A protein that offers both an extended strand and a patch of hydrophobic side chains poses two chemical problems at once. Its partner must satisfy backbone hydrogen bonds, which demand precise geometry, while covering nonpolar surface without crowding it. Here the target is a SiaC family regulatory phosphoprotein domain-containing protein from Lishizhenia sp., possibly just one domain of it, and the binder is a nanobody. All structures and binding outcomes below come from computational prediction, not measurement.

Target sequence: MEPISIEGSPKTPTVKFDASEGIIEIKGRSIPENSIEFYKPLVDWLDEYQKDPLPLTKVNIQLEYFNTLLIKSVVILPL

Starting nanobody: QVQLQESGGGLVQAGSSLRLACAATGSIFSKKDVGWYRQAPGKQRGMVAIIASDGGTDYADSVKGRFTISRDNAKNTVYLQMNSLKPEDTATYYCHALNIEIEGLNLDAELYWGQGTQVTVSS

Here is the predicted structure of the unmutated complex.
């Protein structure tokens, strides 16, 4: 899978998704004007990753508030 | 680091029983949520049973009354007792462990998977 690397902004978080390292990181502020558009590709990536995850996946999420849709996709895997 | 090792799978006749074991190395299961998941060919990996760190359990509807999850903290092992096995229980069974720590606005989690053990139930 190709990694995701997004540099953060005042309204969007820094994102690092790396399947080869088993790393899922989202840090900063999440107040995008269109949160569905911002998070859709992240959720799609996580859904694909969950089909064959590494033996260990490390997740770090540090936001001003939690996005419940993203948390369900990442933390409750594979519910 | 923690590694999970499943054992106890095999080929059995319908109506038989099997007991799966998930042993962890270098870690304590007593403080983690642990579960068994299964995946048949062409299907998504699905929850079978979970046991929370406080001892609470939950089961998929398809296995309630037939499967029992339990924890032995002294052996650092979680078991799945599978009774009255059916052909539709045929799958690879995976052990999953989840460690979540939340402090303020910071969430750290570690998601662990074993390599799986095959269970095949013939009619």
């Amino acid at each position: 899978m190709e990694p995701i690397s997004i540099e953060g902004s005042p309204k969007t978080p820094t994102v690092k998704f790396d399947a080869s390292e088993g790393i899922i990181e989202i840090k900063g502020r999440s107040i995008p004007e269109n949160s569905i558009e911002f998070y859709k590709p992240l959720v799609d990536w996580l859904d694909e990753y969950q089909k064959d995850p590494l033996p260990l996946t490390k997740v770090n999420i540090q936001l001003e508030y939690f996005n419940t849709l993203l948390i369900k996709s990442v933390v409750i895997l594979p519910l | 680091q923690v590694q999970l090792q499943e054992s106890g799978g095999g080929l059995v006749q319908a109506g038989s029983s099997l007991r799966l074991a998930c042993a962890a190395t270098g870690s304590i299961f007593s403080k983690k949520d642990v579960g068994w998941y299964r995946q048949a060919p062409g299907k998504q990996r699905g929850m079978v049973a979970i046991i929370a760190s406080d001892g609470g359990t939950d089961y998929a509807d398809s296995v309630k009354g037939r499967f029992t999850i339990s924890r032995d903290n002294a052996k650092n092992t979680v078991y799945l007792q599978m009774n009255s096995l059916k052909p539709e229980d045929t799958a690879t069974y995976y052990c999953h462990a989840l460690n979540i720590e939340i402090e303020g606005l910071n969430l750290d989690a570690e998601l662990y998977w074993g390599q799986g053990t095959q269970v095949t139930v013939s009619s």

Residues are numbered sequentially along each chain, not by an antibody scheme. Initially, the nanobody's third binding loop, CDR3, lies along the target strand: binder Leu105, Leu107, Ala109 and Leu111 pair backbone to backbone with target Leu63, Ile61, Val59 and Thr57, respectively. Changes lie in CDR3 unless noted.

## Variant 1

Glycine 104 goes to asparagine, asparagine 106 to histidine, leucine 107 to tyrosine and leucine 111 to phenylalanine. Gly104 grazes target Phe66, Asn106 hydrogen-bonds to target Asn60, Leu107 packs against target Phe66 and Val75, and Leu111 contributes its backbone bond. With these changes, the complex is predicted to form less readily.

His106 touches target Gln62, Tyr107 shifts to Ile61, and Phe111 reaches Val59 and Leu79. Positions 106 and 107 both lose their bonds to target Asn60, which may outweigh the new packing. The starting design stays.

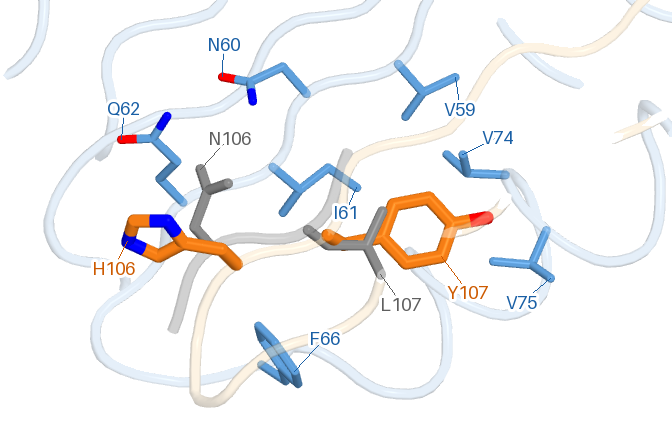
Leucine 107 to tyrosine and asparagine 106 to histidine near target Asn60, Ile61 and Phe66, with old side chains gray, new ones orange and target residues blue. Throughout, dashed lines are the polar contacts of just the one model drawn; the text counts only contacts that most of the models share.

## Variant 2

Glycine 104 goes to methionine, leucine 107 to arginine, aspartate 108 to asparagine and tyrosine 112 to phenylalanine. Asp108 hydrogen-bonds to target Asn60, and Tyr112 rests on target Leu56. The result is a large loss of predicted affinity.

No reliable pose emerges. Arginine's charge plausibly suits the nonpolar surroundings of Leu107 poorly, though the changes cannot be separated.

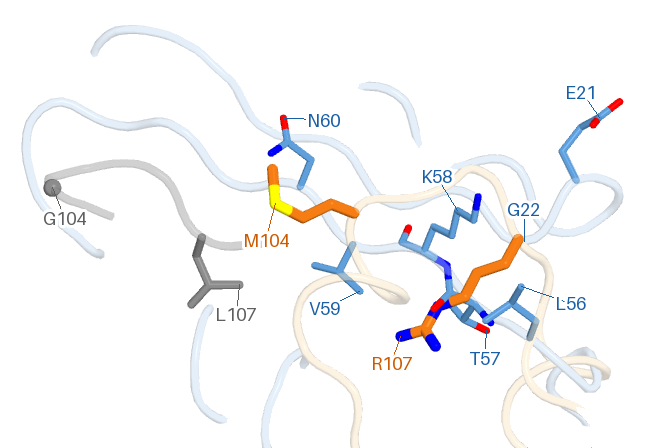
Leucine 107 to arginine and glycine 104 to methionine, overlaid on the earlier pose with target Leu56 through Asn60.

## Variant 3

Isoleucine 100 goes to valine, glycine 104 to threonine and leucine 107 to arginine. Ile100 and Leu107 both cover target Val75. Assuming these changes, the modelled complex is far less stable.

Its arrangement is again uncertain. Arg107 is a shared suspect, but both variants also replace Gly104, whose flexibility the loop may need.

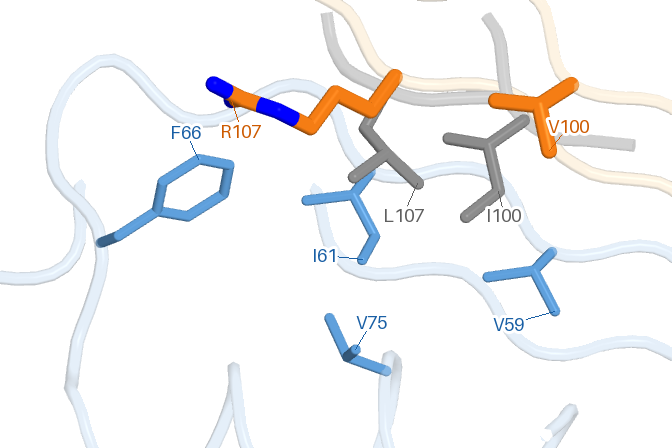
Leucine 107 to arginine and isoleucine 100 to valine near target Ile61, Phe66 and Val75.

## Variant 4

Leucine 98 goes to valine, leucine 105 to isoleucine and aspartate 108 to glutamate. Leu98 brushes target Val75, Leu105 packs on target Leu63 and Glu64, and Asp108 bonds to target Asn60. The complex is now expected to form more readily.

Ile105 adds packing on target Gln62 but loses its backbone bond, Glu108 gives up the Asn60 bond, and Val98 skims target Ile76. In the binder framework, Gln39 gains a hydrogen bond to the backbone of target Lys51, and Arg45 meets target Pro53. A small resettling of the whole interface may explain the gain. This becomes the best design so far.

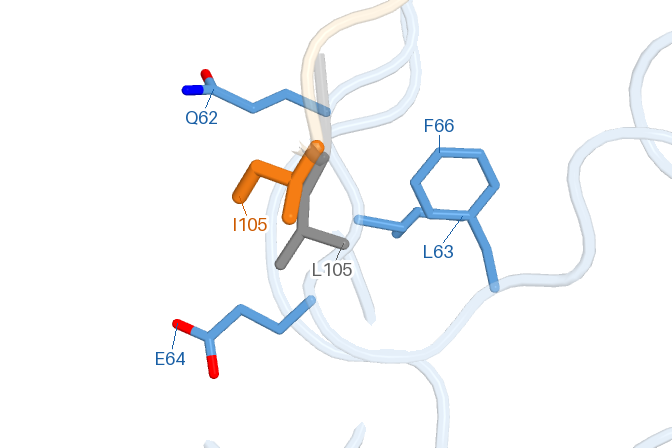
Leucine 105 to isoleucine beside target Gln62, Leu63, Glu64 and Phe66.

## Variant 5

Histidine 96 goes to isoleucine, isoleucine 102 to tyrosine and alanine 109 to histidine. The old side chains touch target Leu79, Lys72 (lightly) and Ile76, respectively. Predicted affinity falls sharply.

There is no dependable pose to inspect. A polar ring at binder position 109 may fit badly against the hydrophobic surface beside the strand.

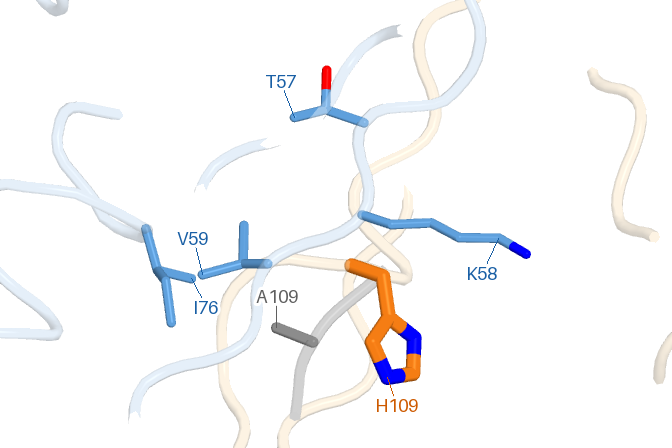
Alanine 109 to histidine, overlaid on the earlier pose near target Val59 and Ile76.

## Variant 6

Leucine 107 goes to phenylalanine, alanine 109 to tyrosine, glutamate 110 to aspartate and tyrosine 112 to tryptophan. The first two pack on target Ile76, the others on target Leu56. Given these changes, the complex is predicted to be much less stable.

The binder cannot be placed with confidence. Side chains two apart on a strand point the same way, so rings at both 107 and 109 may crowd each other.

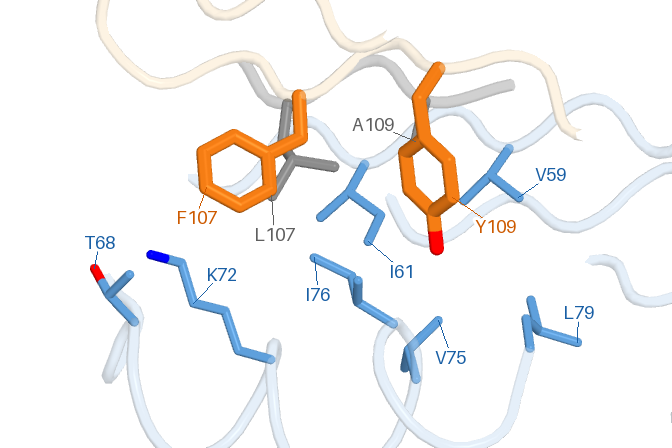
Leucine 107 to phenylalanine and alanine 109 to tyrosine near target Val59, Ile61 and Ile76.

## Variant 7

Aspartate 33 (CDR1) goes to asparagine, isoleucine 105 to asparagine and leucine 111 to isoleucine. Asp33 makes no lasting contact, Ile105 covers target Gln62 through Glu64, and Leu111 packs on target Thr57, Val59 and Ile76. The modelled complex forms about as readily as before.

Asn105 restores the backbone bond to target Leu63, while Ile111 keeps its backbone bond but loses its packing. These effects may offset one another. Variant 4 remains the best design so far.

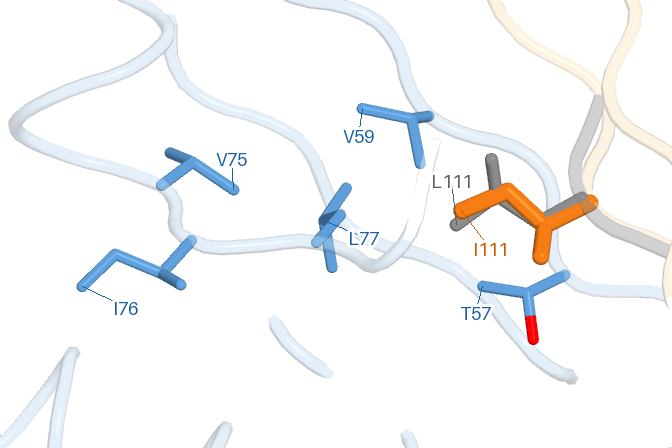
Leucine 111 to isoleucine near target Thr57, Val59 and Ile76.

## Variant 8

Glutamate 110 goes to aspartate, leucine 111 to alanine and tyrosine 112 to phenylalanine. The outer two flank target Leu56, while Leu111 covers target Val59 and Ile76. The variant shows a steep drop in predicted affinity.

No convincing pose is found. All three side chains shrink, perhaps leaving this end of the loop with too little support.

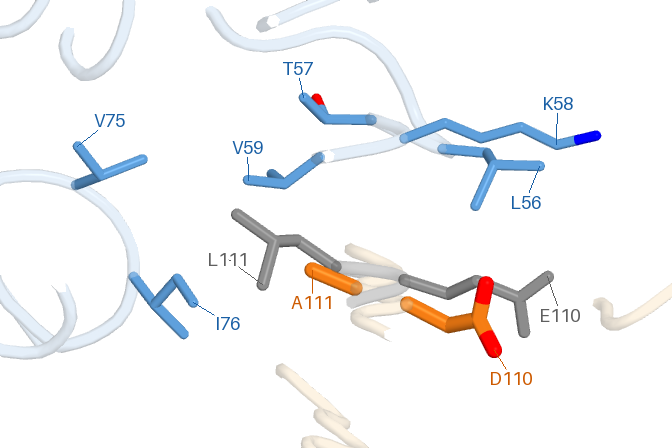
Leucine 111 to alanine and glutamate 110 to aspartate, overlaid on the earlier pose near target Leu56, Thr57 and Val59.

## Variant 9

Isoleucine 50 (CDR2) goes to valine, valine 98 to isoleucine and leucine 111 to proline. The first two graze target Leu79 and Ile76, respectively, and Leu111 pairs with target Thr57. With these changes, the complex is expected to be far less stable.

The pose is unresolved. Proline has no amide hydrogen and restricts the backbone, so it probably disrupts the strand pairing.

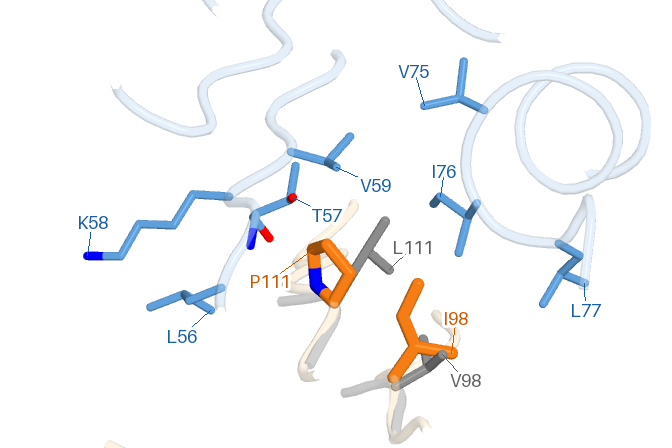
Leucine 111 to proline and valine 98 to isoleucine, overlaid on the earlier pose near target Thr57, Val59 and Ile76.

## Variant 10

Leucine 107 goes to tyrosine, alanine 109 to valine and tyrosine 112 to leucine. Leu107 and Ala109 share target Ile76, and Tyr112 lies on target Leu56. The complex is predicted to form less readily.

Val109 packs on target Val59 and Leu112 keeps Leu56, but Tyr107 retains only its backbone bond. Binder Gln39 and Arg45 lose their contacts, and Asn106 its bond to target Asn60. These losses may be the cost.

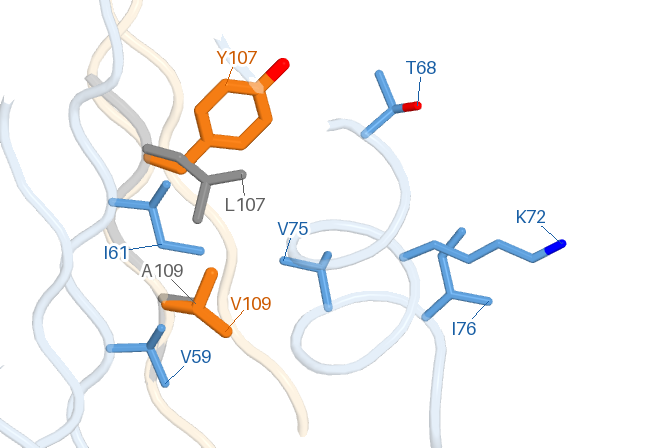
Leucine 107 to tyrosine and alanine 109 to valine near target Val59, Ile61 and Ile76.

## Variant 11

Isoleucine 102 goes to threonine, glutamate 110 to isoleucine and tyrosine 112 to glutamine. Ile102 brushes target Lys72, and the others contact target Leu56. Predicted affinity declines.

Thr102 has no steady partner, while Ile110 and Gln112 still reach target Leu56. The same Gln39, Arg45 and Asn106 contacts disappear from the binder, suggesting that keeping Leu56 covered does not preserve the wider fit.

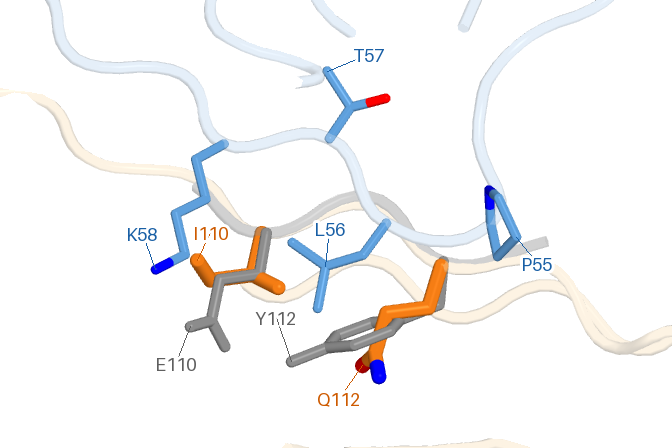
Glutamate 110 to isoleucine and tyrosine 112 to glutamine beside target Leu56 and Lys58.

## Variant 12

Valine 98 goes to alanine, glutamate 108 to leucine and leucine 111 to alanine. Val98 skims target Ile76, Glu108 skims target Val59 and Asn60, and Leu111 packs on target Thr57, Val59 and Ile76. Assuming these changes, the modelled complex is less stable.

The binder shifts. Ala98 loses contact, Leu108 meets target Asn60, and Ala111 keeps its backbone bond but packs only on target Leu79. The smaller side chains probably cover the hydrophobic patch less well. Since a pose survives, Ala111 alone seems insufficient to explain variant 8.

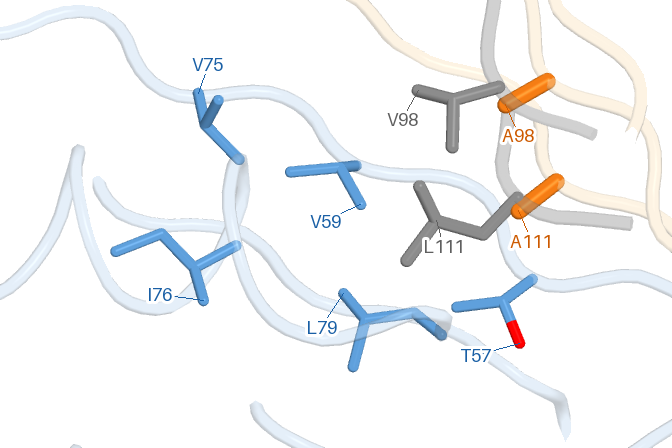
Leucine 111 to alanine and valine 98 to alanine near target Val59, Ile76 and Leu79.

## Variant 13

Valine 98 goes to isoleucine, isoleucine 105 to serine, glutamate 108 to tyrosine and tyrosine 112 to leucine. The old residues lie against target Ile76, Gln62 through Glu64, Asn60 and Leu56, respectively. The complex is expected to form less readily.

Ile98 reaches target Leu79, Ser105 makes only glancing contacts, and Leu112 keeps Leu56. Tyr108 packs on target Asn60, but binder Asn106 no longer hydrogen-bonds to it. Packing may be a poor substitute for a polar partner at this amide.

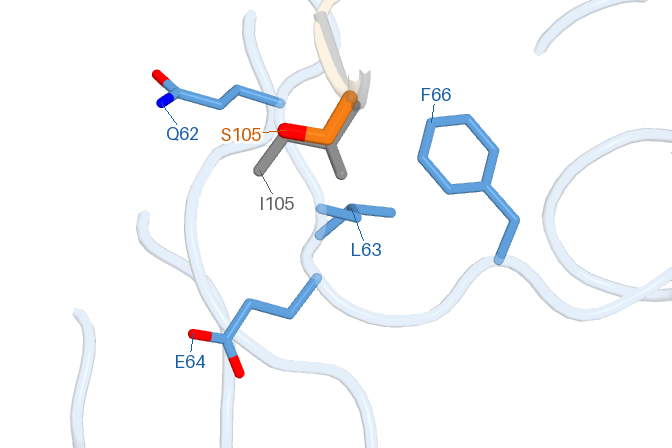
Isoleucine 105 to serine beside target Gln62, Leu63, Glu64 and Phe66.

## Variant 14

Alanine 52 (CDR2) goes to leucine, alanine 109 to isoleucine and leucine 111 to asparagine. Ala52 has no regular target contact, while the other two pair with the strand and touch target Ile76. The loss of predicted affinity is large.

No trustworthy pose results. Asn111 would put an amide among nonpolar groups, a likely penalty, although the other changes may contribute.

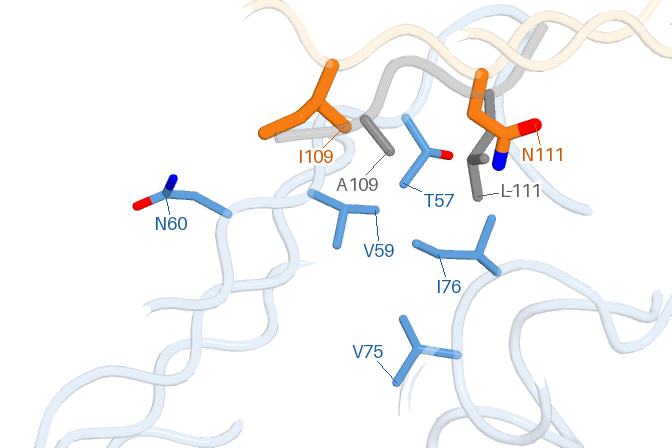
Leucine 111 to asparagine and alanine 109 to isoleucine, overlaid on the earlier pose near target Thr57, Val59 and Ile76.

## Variant 15

Isoleucine 105 goes to threonine, leucine 107 to tyrosine and tyrosine 112 to arginine. The old side chains pack on target Gln62 through Glu64, Ile76 and Leu56, respectively. With these changes, the complex is predicted to be less stable.

Tyr107 packs broadly on target Ile61, Ile71, Lys72 and Ile76, and Arg112 keeps Leu56. However, Thr105 touches only lightly, and binder Gln39 and Ile100 lose contacts. The ring's gains apparently fail to compensate.

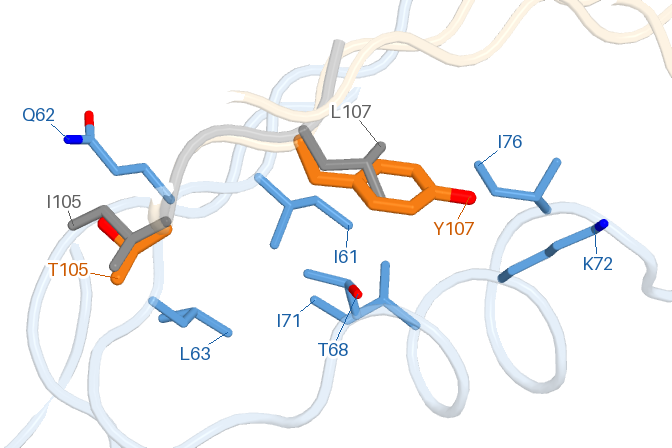
Leucine 107 to tyrosine and isoleucine 105 to threonine near target Ile61, Gln62, Ile71 and Ile76.

## Variant 16

Isoleucine 105 goes to asparagine, glutamate 108 to asparagine, alanine 109 to isoleucine and leucine 111 to phenylalanine. Ile105 covers target Gln62 through Glu64, Glu108 grazes target Asn60, and Ala109 and Leu111 share target Ile76. The modelled complex forms more readily.

Asn108 hydrogen-bonds to target Asn60, and Phe111 spreads over target Thr57, Val59, Val74 and Leu79. Ile109 keeps its backbone bond, and Asn105 touches lightly. Matching amide to amide and ring to hydrophobic patch plausibly helps, but Phe111, Asn108 and Ile109 each appeared in a poorer variant, so context matters. This becomes the best design so far.

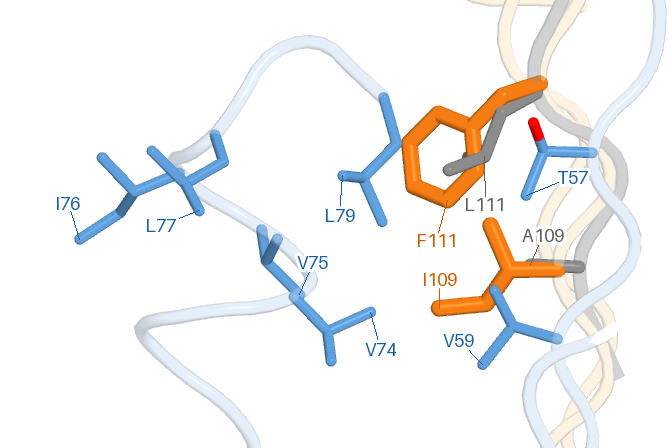
Leucine 111 to phenylalanine and alanine 109 to isoleucine near target Val59, Val74 and Leu79.

## Variant 17

Asparagine 105 goes to glycine, isoleucine 109 to glutamine, phenylalanine 111 to methionine and tyrosine 112 to lysine. Asn105 grazes the target around Leu63, Ile109 pairs with target Val59, Phe111 covers the hydrophobic patch, and Tyr112 rests on target Leu56. Predicted affinity drops greatly.

The pose becomes uncertain. Trading branched and aromatic side chains for flexible, partly polar ones may weaken both the strand and its packing.

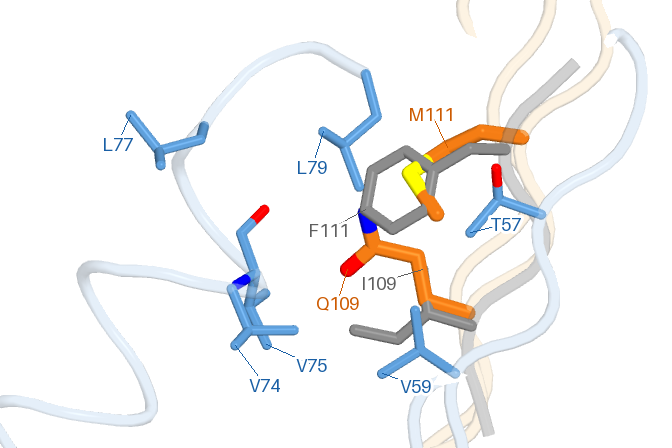
Phenylalanine 111 to methionine and isoleucine 109 to glutamine, overlaid on the earlier pose near target Val59, Val74 and Leu79.

## Variant 18

Aspartate 33 goes to asparagine and valine 34 to leucine, both in CDR1, and valine 98 goes to isoleucine. None of the old residues steadily touches the target. Assuming these changes, the complex is expected to be more stable.

Ile98 and binder Ile100 now pack on target Val75, binder Leu107 reaches target Ile71, and binder Ile109 reaches target Val74. The longer side chain at 98 may complete this cluster, though it did not rescue variants 9 or 13. Asn33 and Leu34 make no steady contact and could act indirectly. All three changes are kept.

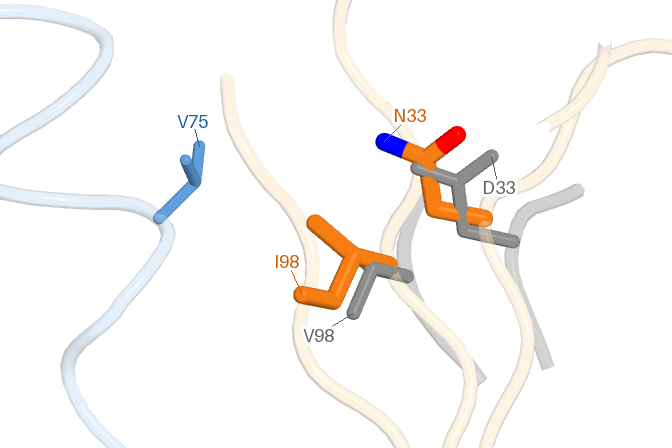
Valine 98 to isoleucine and aspartate 33 to asparagine, shown with target Val75.

## What the target favors

Variant 18, built on variants 4 and 16, is the best design overall. Its interface is confidently modelled, and its predicted binding is far better than that of the starting nanobody.

Final nanobody: QVQLQESGGGLVQAGSSLRLACAATGSIFSKKNLGWYRQAPGKQRGMVAIIASDGGTDYADSVKGRFTISRDNAKNTVYLQMNSLKPEDTATYYCHAINIEIEGNNLNIEFYWGQGTQVTVSS

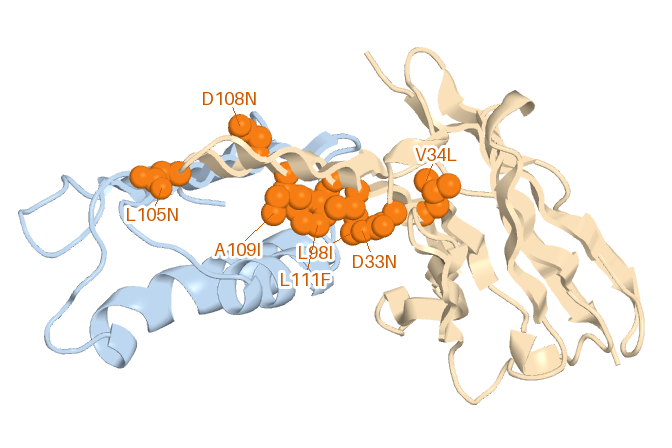
The final complex, with the target pale blue, the binder pale orange and side chains that differ from the start as orange spheres.

The predictions favor a CDR3 that extends the target strand, with binder positions 107, 109 and 111 pairing with target Ile61, Val59 and Thr57. Their side chains are best nonpolar: leucine at 107 against target Ile61, Phe66 and Ile71, isoleucine at 109 against Val74 and Val75, and phenylalanine at 111 against Val59, Val74, Val75 and Leu79. Binder isoleucines at 98 and 100 add cover over target Val75.

On the strand's other face, asparagines at binder positions 106 and 108 supply hydrogen bonds to target Asn60. Binder Tyr112 covers target Leu56, and framework Trp113 secures the end of the site against target Pro53, Pro78 and Leu79. Binder position 105 can be polar.

The predictions disfavor arginine or rings at 107, polar side chains at 109, and proline, alanine or asparagine at 111. Every variant replacing Gly104, Glu110 or Tyr112 also fares worse. Because changes always come in groups, these preferences describe combinations more securely than single residues.